# Swapping side chains at a nanobody interface

The target is a TfoX N-terminal domain-containing protein from Acidihalobacter.

Target sequence: MAKPHPDSEFVAYVLELMQPLGPVRARRMFGGHGLFLDDRMFALIVHGTLYLKTDDQNRKAFERHGLPPFSYTARNRVVSIAYHQAPEDSLEDADAMRAWAQSARAASLRAAR

Starting nanobody, numbered sequentially along the chain: EVQLVESGGGLVQPGGSLRLSCAASGSTSRTKGKAWYRQAPGKGRELVAGIASSGSTEYADSVKGRFTISRDNAKNTLYLQMNSLRPEDTAVYYCAFLLVARDTNDLYLYWGQGTLVTVSS

All structures and outcomes here are computed predictions, and none has been confirmed by experiment.

## 1. A52V+Y108W

Problem: Binder A52 in CDR2 has no steady target contact, and Y108 in CDR3 grazes target R113. What do valine and tryptophan change?

Solution: The variant ties in silico with the starting design, which stays. V52 only brushes target F30 and W108 finds no lasting partner, so neither seems to add much.

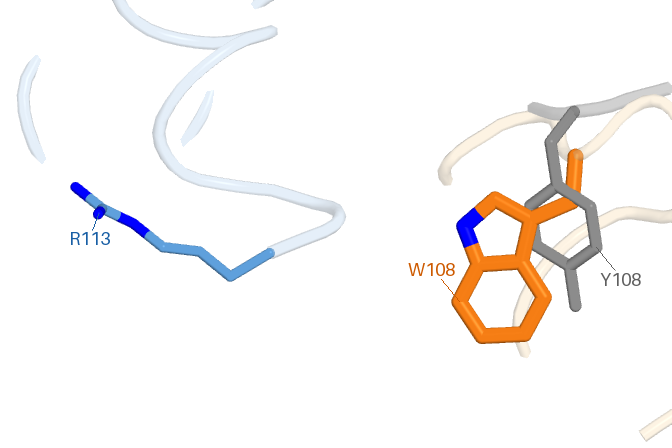
Y108W near target R113, with the old side chain gray, the new one orange and target residues blue. Here and below, any dashes link polar atoms that lie close in one sampled model; some don't hold up in repeat predictions, and the text doesn't count them.

## 2. G33W

Problem: Binder G33 in CDR1 makes no consistent contact. What happens when it becomes tryptophan?

Solution: This swap outperforms the start in silico and is kept. W33 rests against target M29 and F30, and covering these hydrophobic side chains probably explains the gain. Elsewhere, binder L109 picks up target F36, while some packing on target R27 is lost.

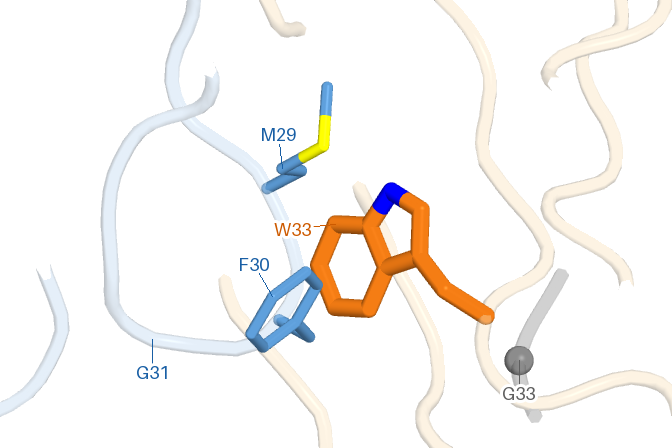
G33W beside target M29, F30 and G31.

## 3. E58Y+D106F

Problem: Binder E58 in CDR2 forms a salt bridge with target R28 and a hydrogen bond to target G31's backbone. D106 in CDR3 pairs with target K53. How do aromatics compare?

Solution: They underperform the best design so far by a wide margin in silico. No reliable pose emerges. Removing both salt bridges is the likely cause, though the swaps cannot be separated.

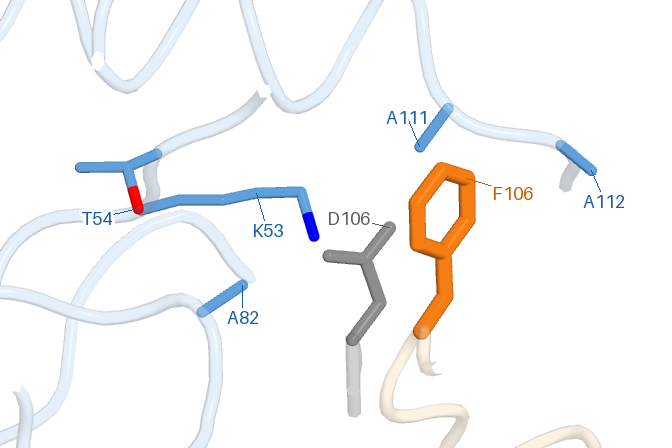
D106F overlaid on the earlier pose, with target K53, T54 and A82.

## 4. E58K+Y108I

Problem: Binder E58 pairs with target R28, while Y108 skims target A111 and A112. What follows from lysine and isoleucine here?

Solution: In silico, the variant underperforms heavily. It docks differently, with K58 bridging to target E9 and I108 against target R25. Repulsion between lysine and R28 may disfavor the original arrangement.

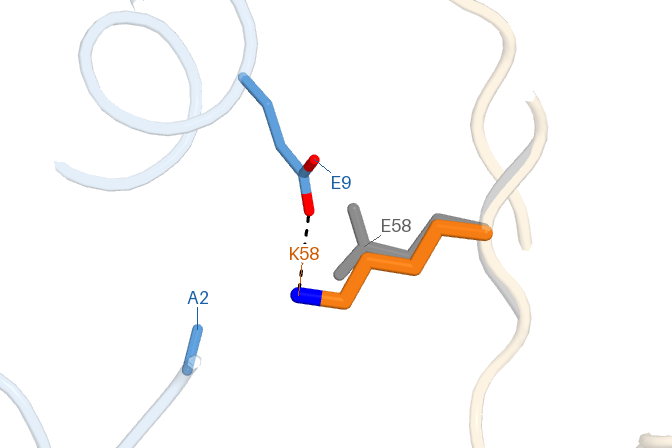
E58K with target A2 and E9, the old binder overlaid on the new pose.

## 5. K32R+N105G

Problem: Binder K32 in CDR1 lies against target Y72. N105 in CDR3 touches target I81 and hydrogen-bonds to the backbones of S80 and A82. How do arginine and glycine fare?

Solution: Together they outperform the best design so far in silico, and both carry forward. R32 reaches target F30 as well as Y72. G105 keeps the A82 bond, which needs no side chain. Either arginine's broader surface or glycine's flexibility could be responsible.

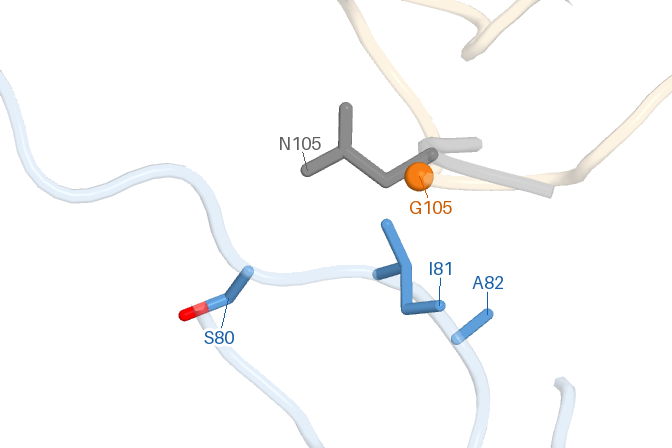
N105G alongside target S80, I81 and A82.

## 6. G105D+L107I

Problem: Binder G105 bonds to target A82, and L107 in CDR3 nestles among target M41, L44, I81 and Y83. What do aspartate and isoleucine do?

Solution: The pair underperforms sharply in silico, leaving the docking uncertain. Aspartate may crowd the backbone pairing, or isoleucine's earlier branch may fit the hydrophobic patch poorly.

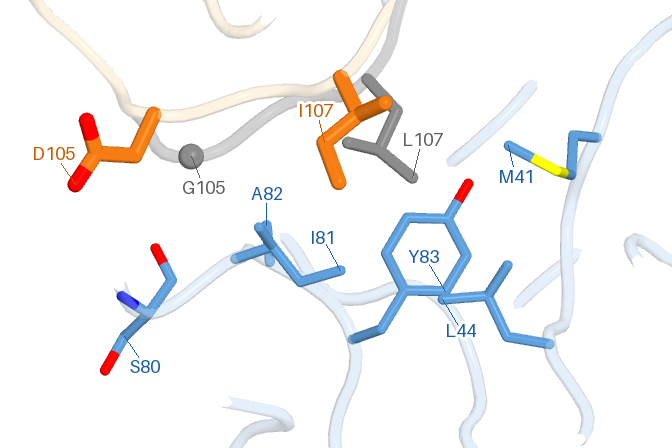
G105D+L107I overlaid on the earlier pose, with target M41, L44, I81, A82 and Y83.

## 7. L109K

Problem: Binder L109 in CDR3 leans on target F36. How does lysine compare?

Solution: Lysine underperforms by a long way in silico, and the binder cannot be placed with confidence. Putting a charge against this nonpolar surface probably carries a steep desolvation cost.

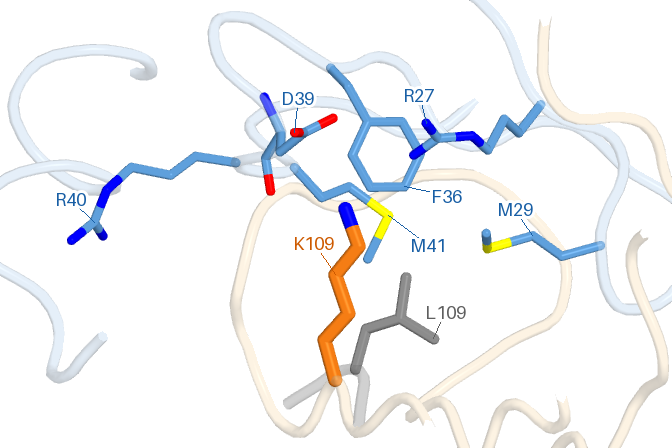
L109K overlaid on the earlier pose, with target R27, M29, F36 and M41.

## 8. Y59S

Problem: Binder Y59 in CDR2 lightly touches target R28. What happens when it shrinks to serine?

Solution: The result is about level in silico, and Y59 stays. Serine grazes R28 too, suggesting that the ring contributes little to the interface.

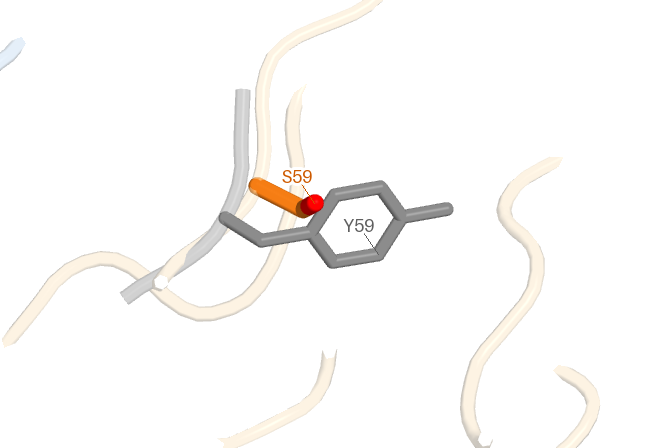
Y59S, with no target residue close enough to draw.

## 9. E58W

Problem: Binder E58 engages target R28 and G31. What does tryptophan do in its place?

Solution: It greatly underperforms in silico, with no dependable pose. Tryptophan could in principle stack against arginine, but its bulk apparently cannot replace the carboxylate's charge and hydrogen bond.

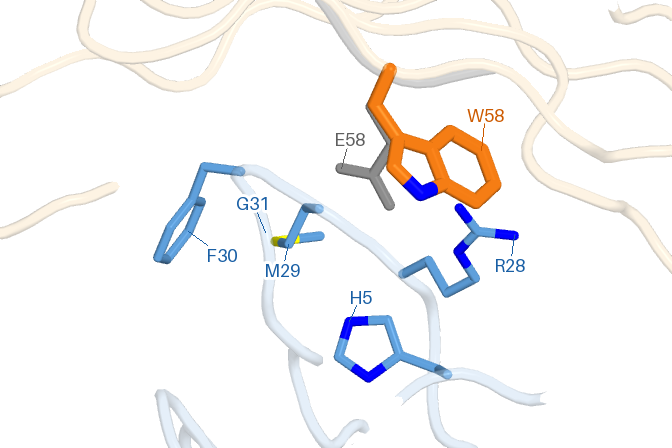
E58W overlaid on the earlier pose, with target H5 and R28 through G31.

## 10. S29F+W33G

Problem: Binder S29 in CDR1 has no regular partner, while W33 covers target M29 and F30. What if one gains a ring and the other returns to glycine?

Solution: This variant underperforms severely in silico. Neither F29 nor G33 holds a target contact. Although binder L98 now meets M29 and E58 meets F30, they seem unable to make up for the tryptophan.

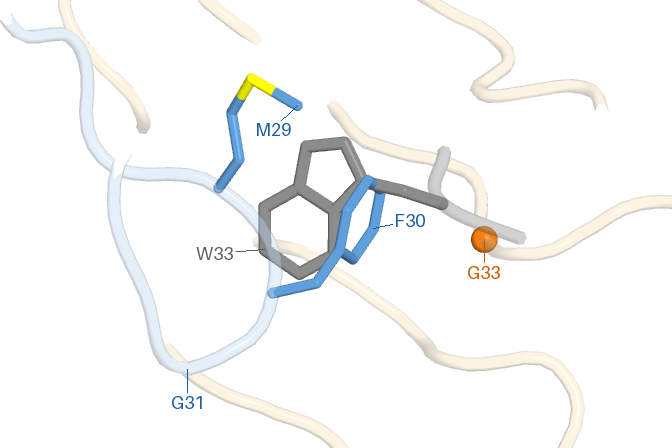
W33G beside target M29, F30 and G31.

## 11. E58N+Y59K

Problem: Binder E58 forms a salt bridge with target R28, which Y59 just brushes. How do asparagine and lysine perform?

Solution: They strongly underperform in silico and yield no trustworthy pose. Asparagine is shorter and neutral, and lysine adds positive charge near R28, so either could contribute.

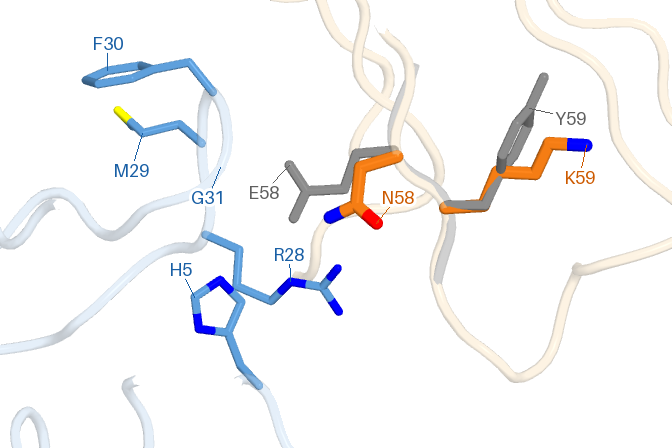
E58N+Y59K overlaid on the earlier pose, with target H5 and R28 through G31.

## 12. W33G

Problem: Binder W33 sits on target M29 and F30. What does glycine do as the only swap?

Solution: It underperforms the best design so far in silico. G33 scarcely reaches F30, and new packing from binder A35, E58 and L98 apparently falls short of compensating. The drop is milder than with S29F+W33G, hinting that F29 carries a cost there, though its contacts do not show why.

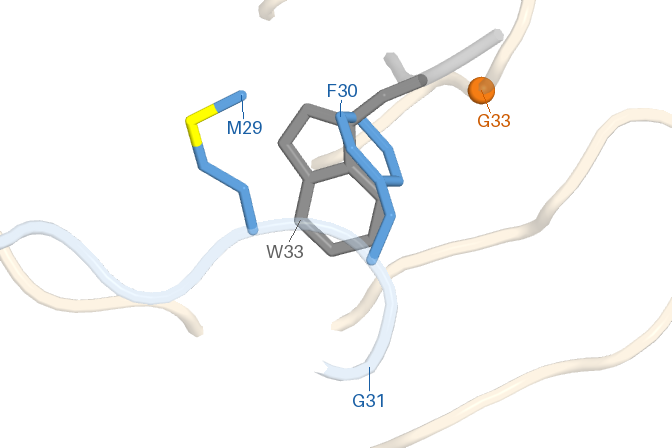
W33G with target M29, F30 and G31.

## 13. L98N+G105E

Problem: Binder L98 in CDR3 presses against target F30, and G105 pairs with target A82's backbone. What comes of asparagine and glutamate?

Solution: The combination underperforms steeply in silico, and its placement is unreliable. Asparagine may suit the nonpolar F30 ring poorly, while glutamate may disturb the backbone pairing.

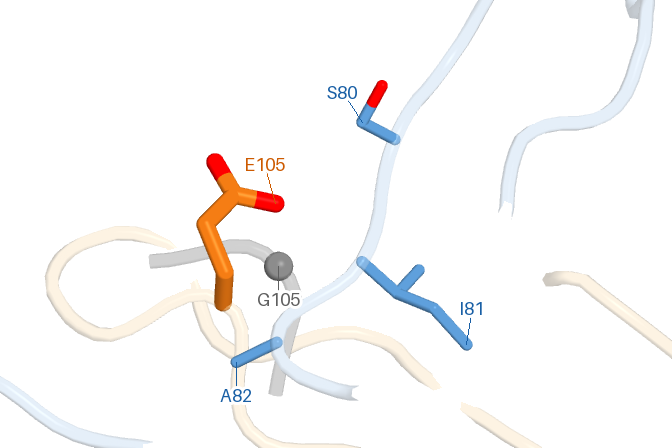
G105E near target S80, I81 and A82.

## 14. E58M

Problem: Binder E58 lies along target R28, pairs with its charge and bonds to target G31. How does the similarly sized methionine compare?

Solution: Methionine underperforms by a large margin in silico, without a convincing pose. Taken with the other swaps here, this suggests that the carboxylate matters more than size.

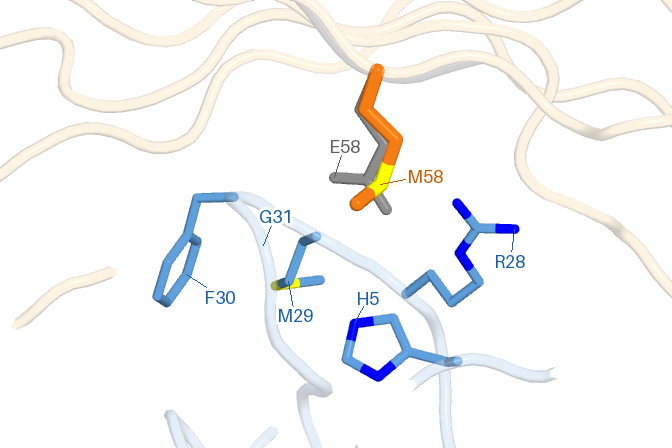
E58M overlaid on the earlier pose, with target H5 and R28 through G31.

## 15. S29R

Problem: Binder S29 has no stable contact with the target. Does arginine change anything?

Solution: Performance is essentially unchanged in silico, so S29 remains. R29 finds no partner either, and losing the packing between binder D61 and target A2 has no evident cost.

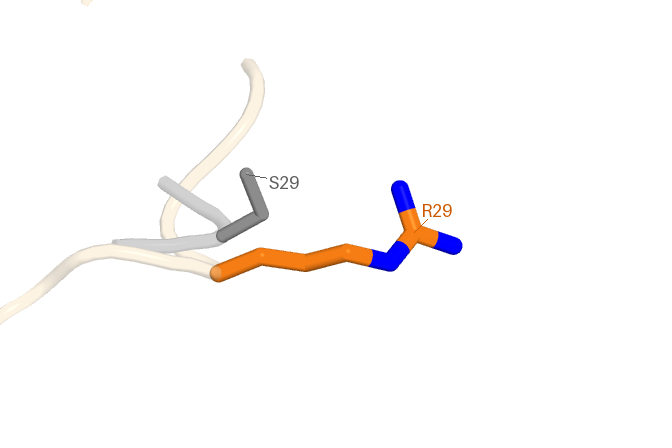
S29R, with no target residue near enough to show.

## 16. R32Q+Y108L

Problem: Binder R32 contacts target F30 and Y72, while Y108 grazes target A112. What do glutamine and leucine bring?

Solution: In silico they underperform dramatically, with no well-defined pose. Glutamine lacks arginine's reach and cationic attraction to aromatic rings, a plausible cause, though Y108L may share the blame.

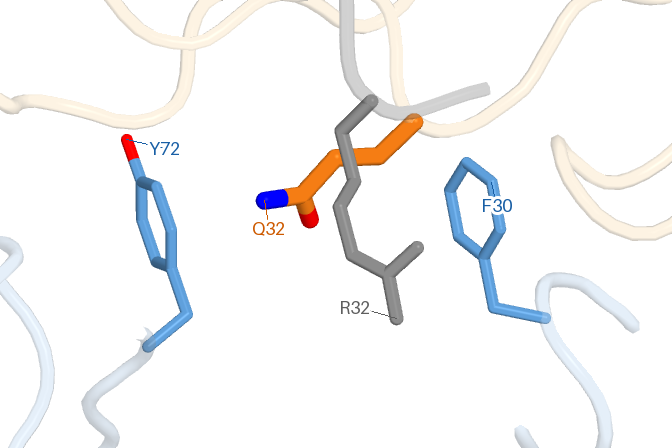
R32Q near target F30 and Y72.

## 17. G105A+L107I

Problem: Binder G105 bonds to target A82, and L107 touches target M41, L44, I81 and Y83. How do alanine and isoleucine fare?

Solution: The variant underperforms in silico. A105 keeps the backbone bond and adds contact with I81, but I107 misses L44, and binder L98 loses target F30. The loss is smaller than with G105D+L107I, so alanine appears better tolerated than aspartate.

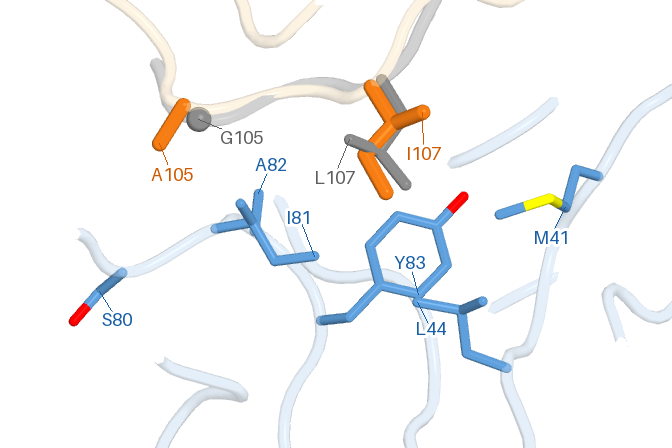
G105A+L107I with target M41, L44, I81, A82 and Y83.

## 18. A52L+D103R

Problem: Neither binder A52 in CDR2 nor D103 in CDR3 steadily touches the target. What happens with leucine and arginine?

Solution: The pair outperforms the best design so far in silico, and both swaps are kept. L52 settles against target F30, while R103 has no steady partner. Binder L109 gains target M29, and L107 lets go of target L44. Leucine's longer reach than valine offers a likely explanation, but D103R could also contribute.

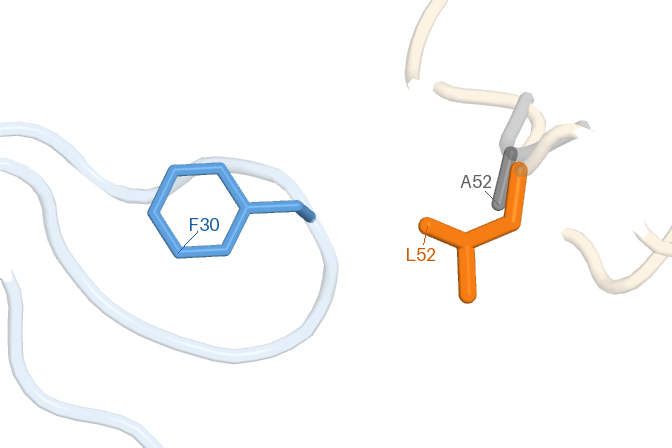
A52L beside target F30.

## What this target wants from a binder

The best design overall carries K32R+G33W+A52L+D103R+N105G. It far outperforms the start in silico and has a confidently predicted interface.

Final sequence: EVQLVESGGGLVQPGGSLRLSCAASGSTSRTRWKAWYRQAPGKGRELVAGILSSGSTEYADSVKGRFTISRDNAKNTLYLQMNSLRPEDTAVYYCAFLLVARRTGDLYLYWGQGTLVTVSS

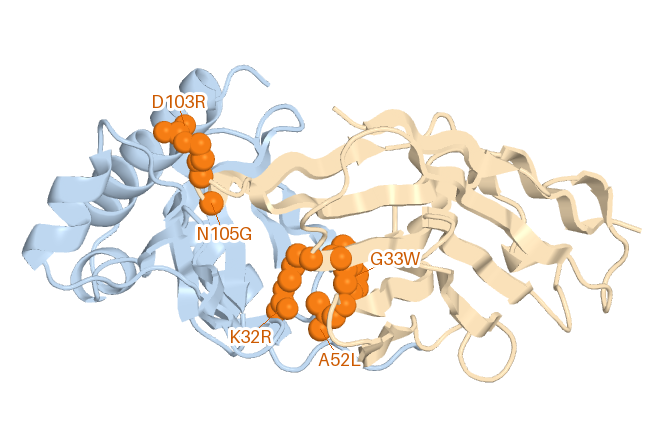
The final complex, with the target pale blue, the binder pale orange and side chains that differ from the start as orange spheres.

The predictions favor hydrophobic cover over target M29, F30 and F36, supplied by binder W33, L52, L98 and L109. Single swaps support W33 and L109 most directly. A second nonpolar patch, target M41, I81 and Y83, takes binder L107, with V100 also on I81.

Around these patches, the predictions favor glutamate at binder position 58, facing target R28 and G31. Paired swaps suggest, less firmly, an acid at 106 for target K53, arginine at 32 against target Y72, and glycine at 105 for the backbone bond to target A82.

For predicted binding, avoid replacing binder E58 with neutral or positive residues, stripping away W33, or putting lysine at 109. Acids at 105, asparagine at 98 and isoleucine at 107 are also suspect, although none is tested alone.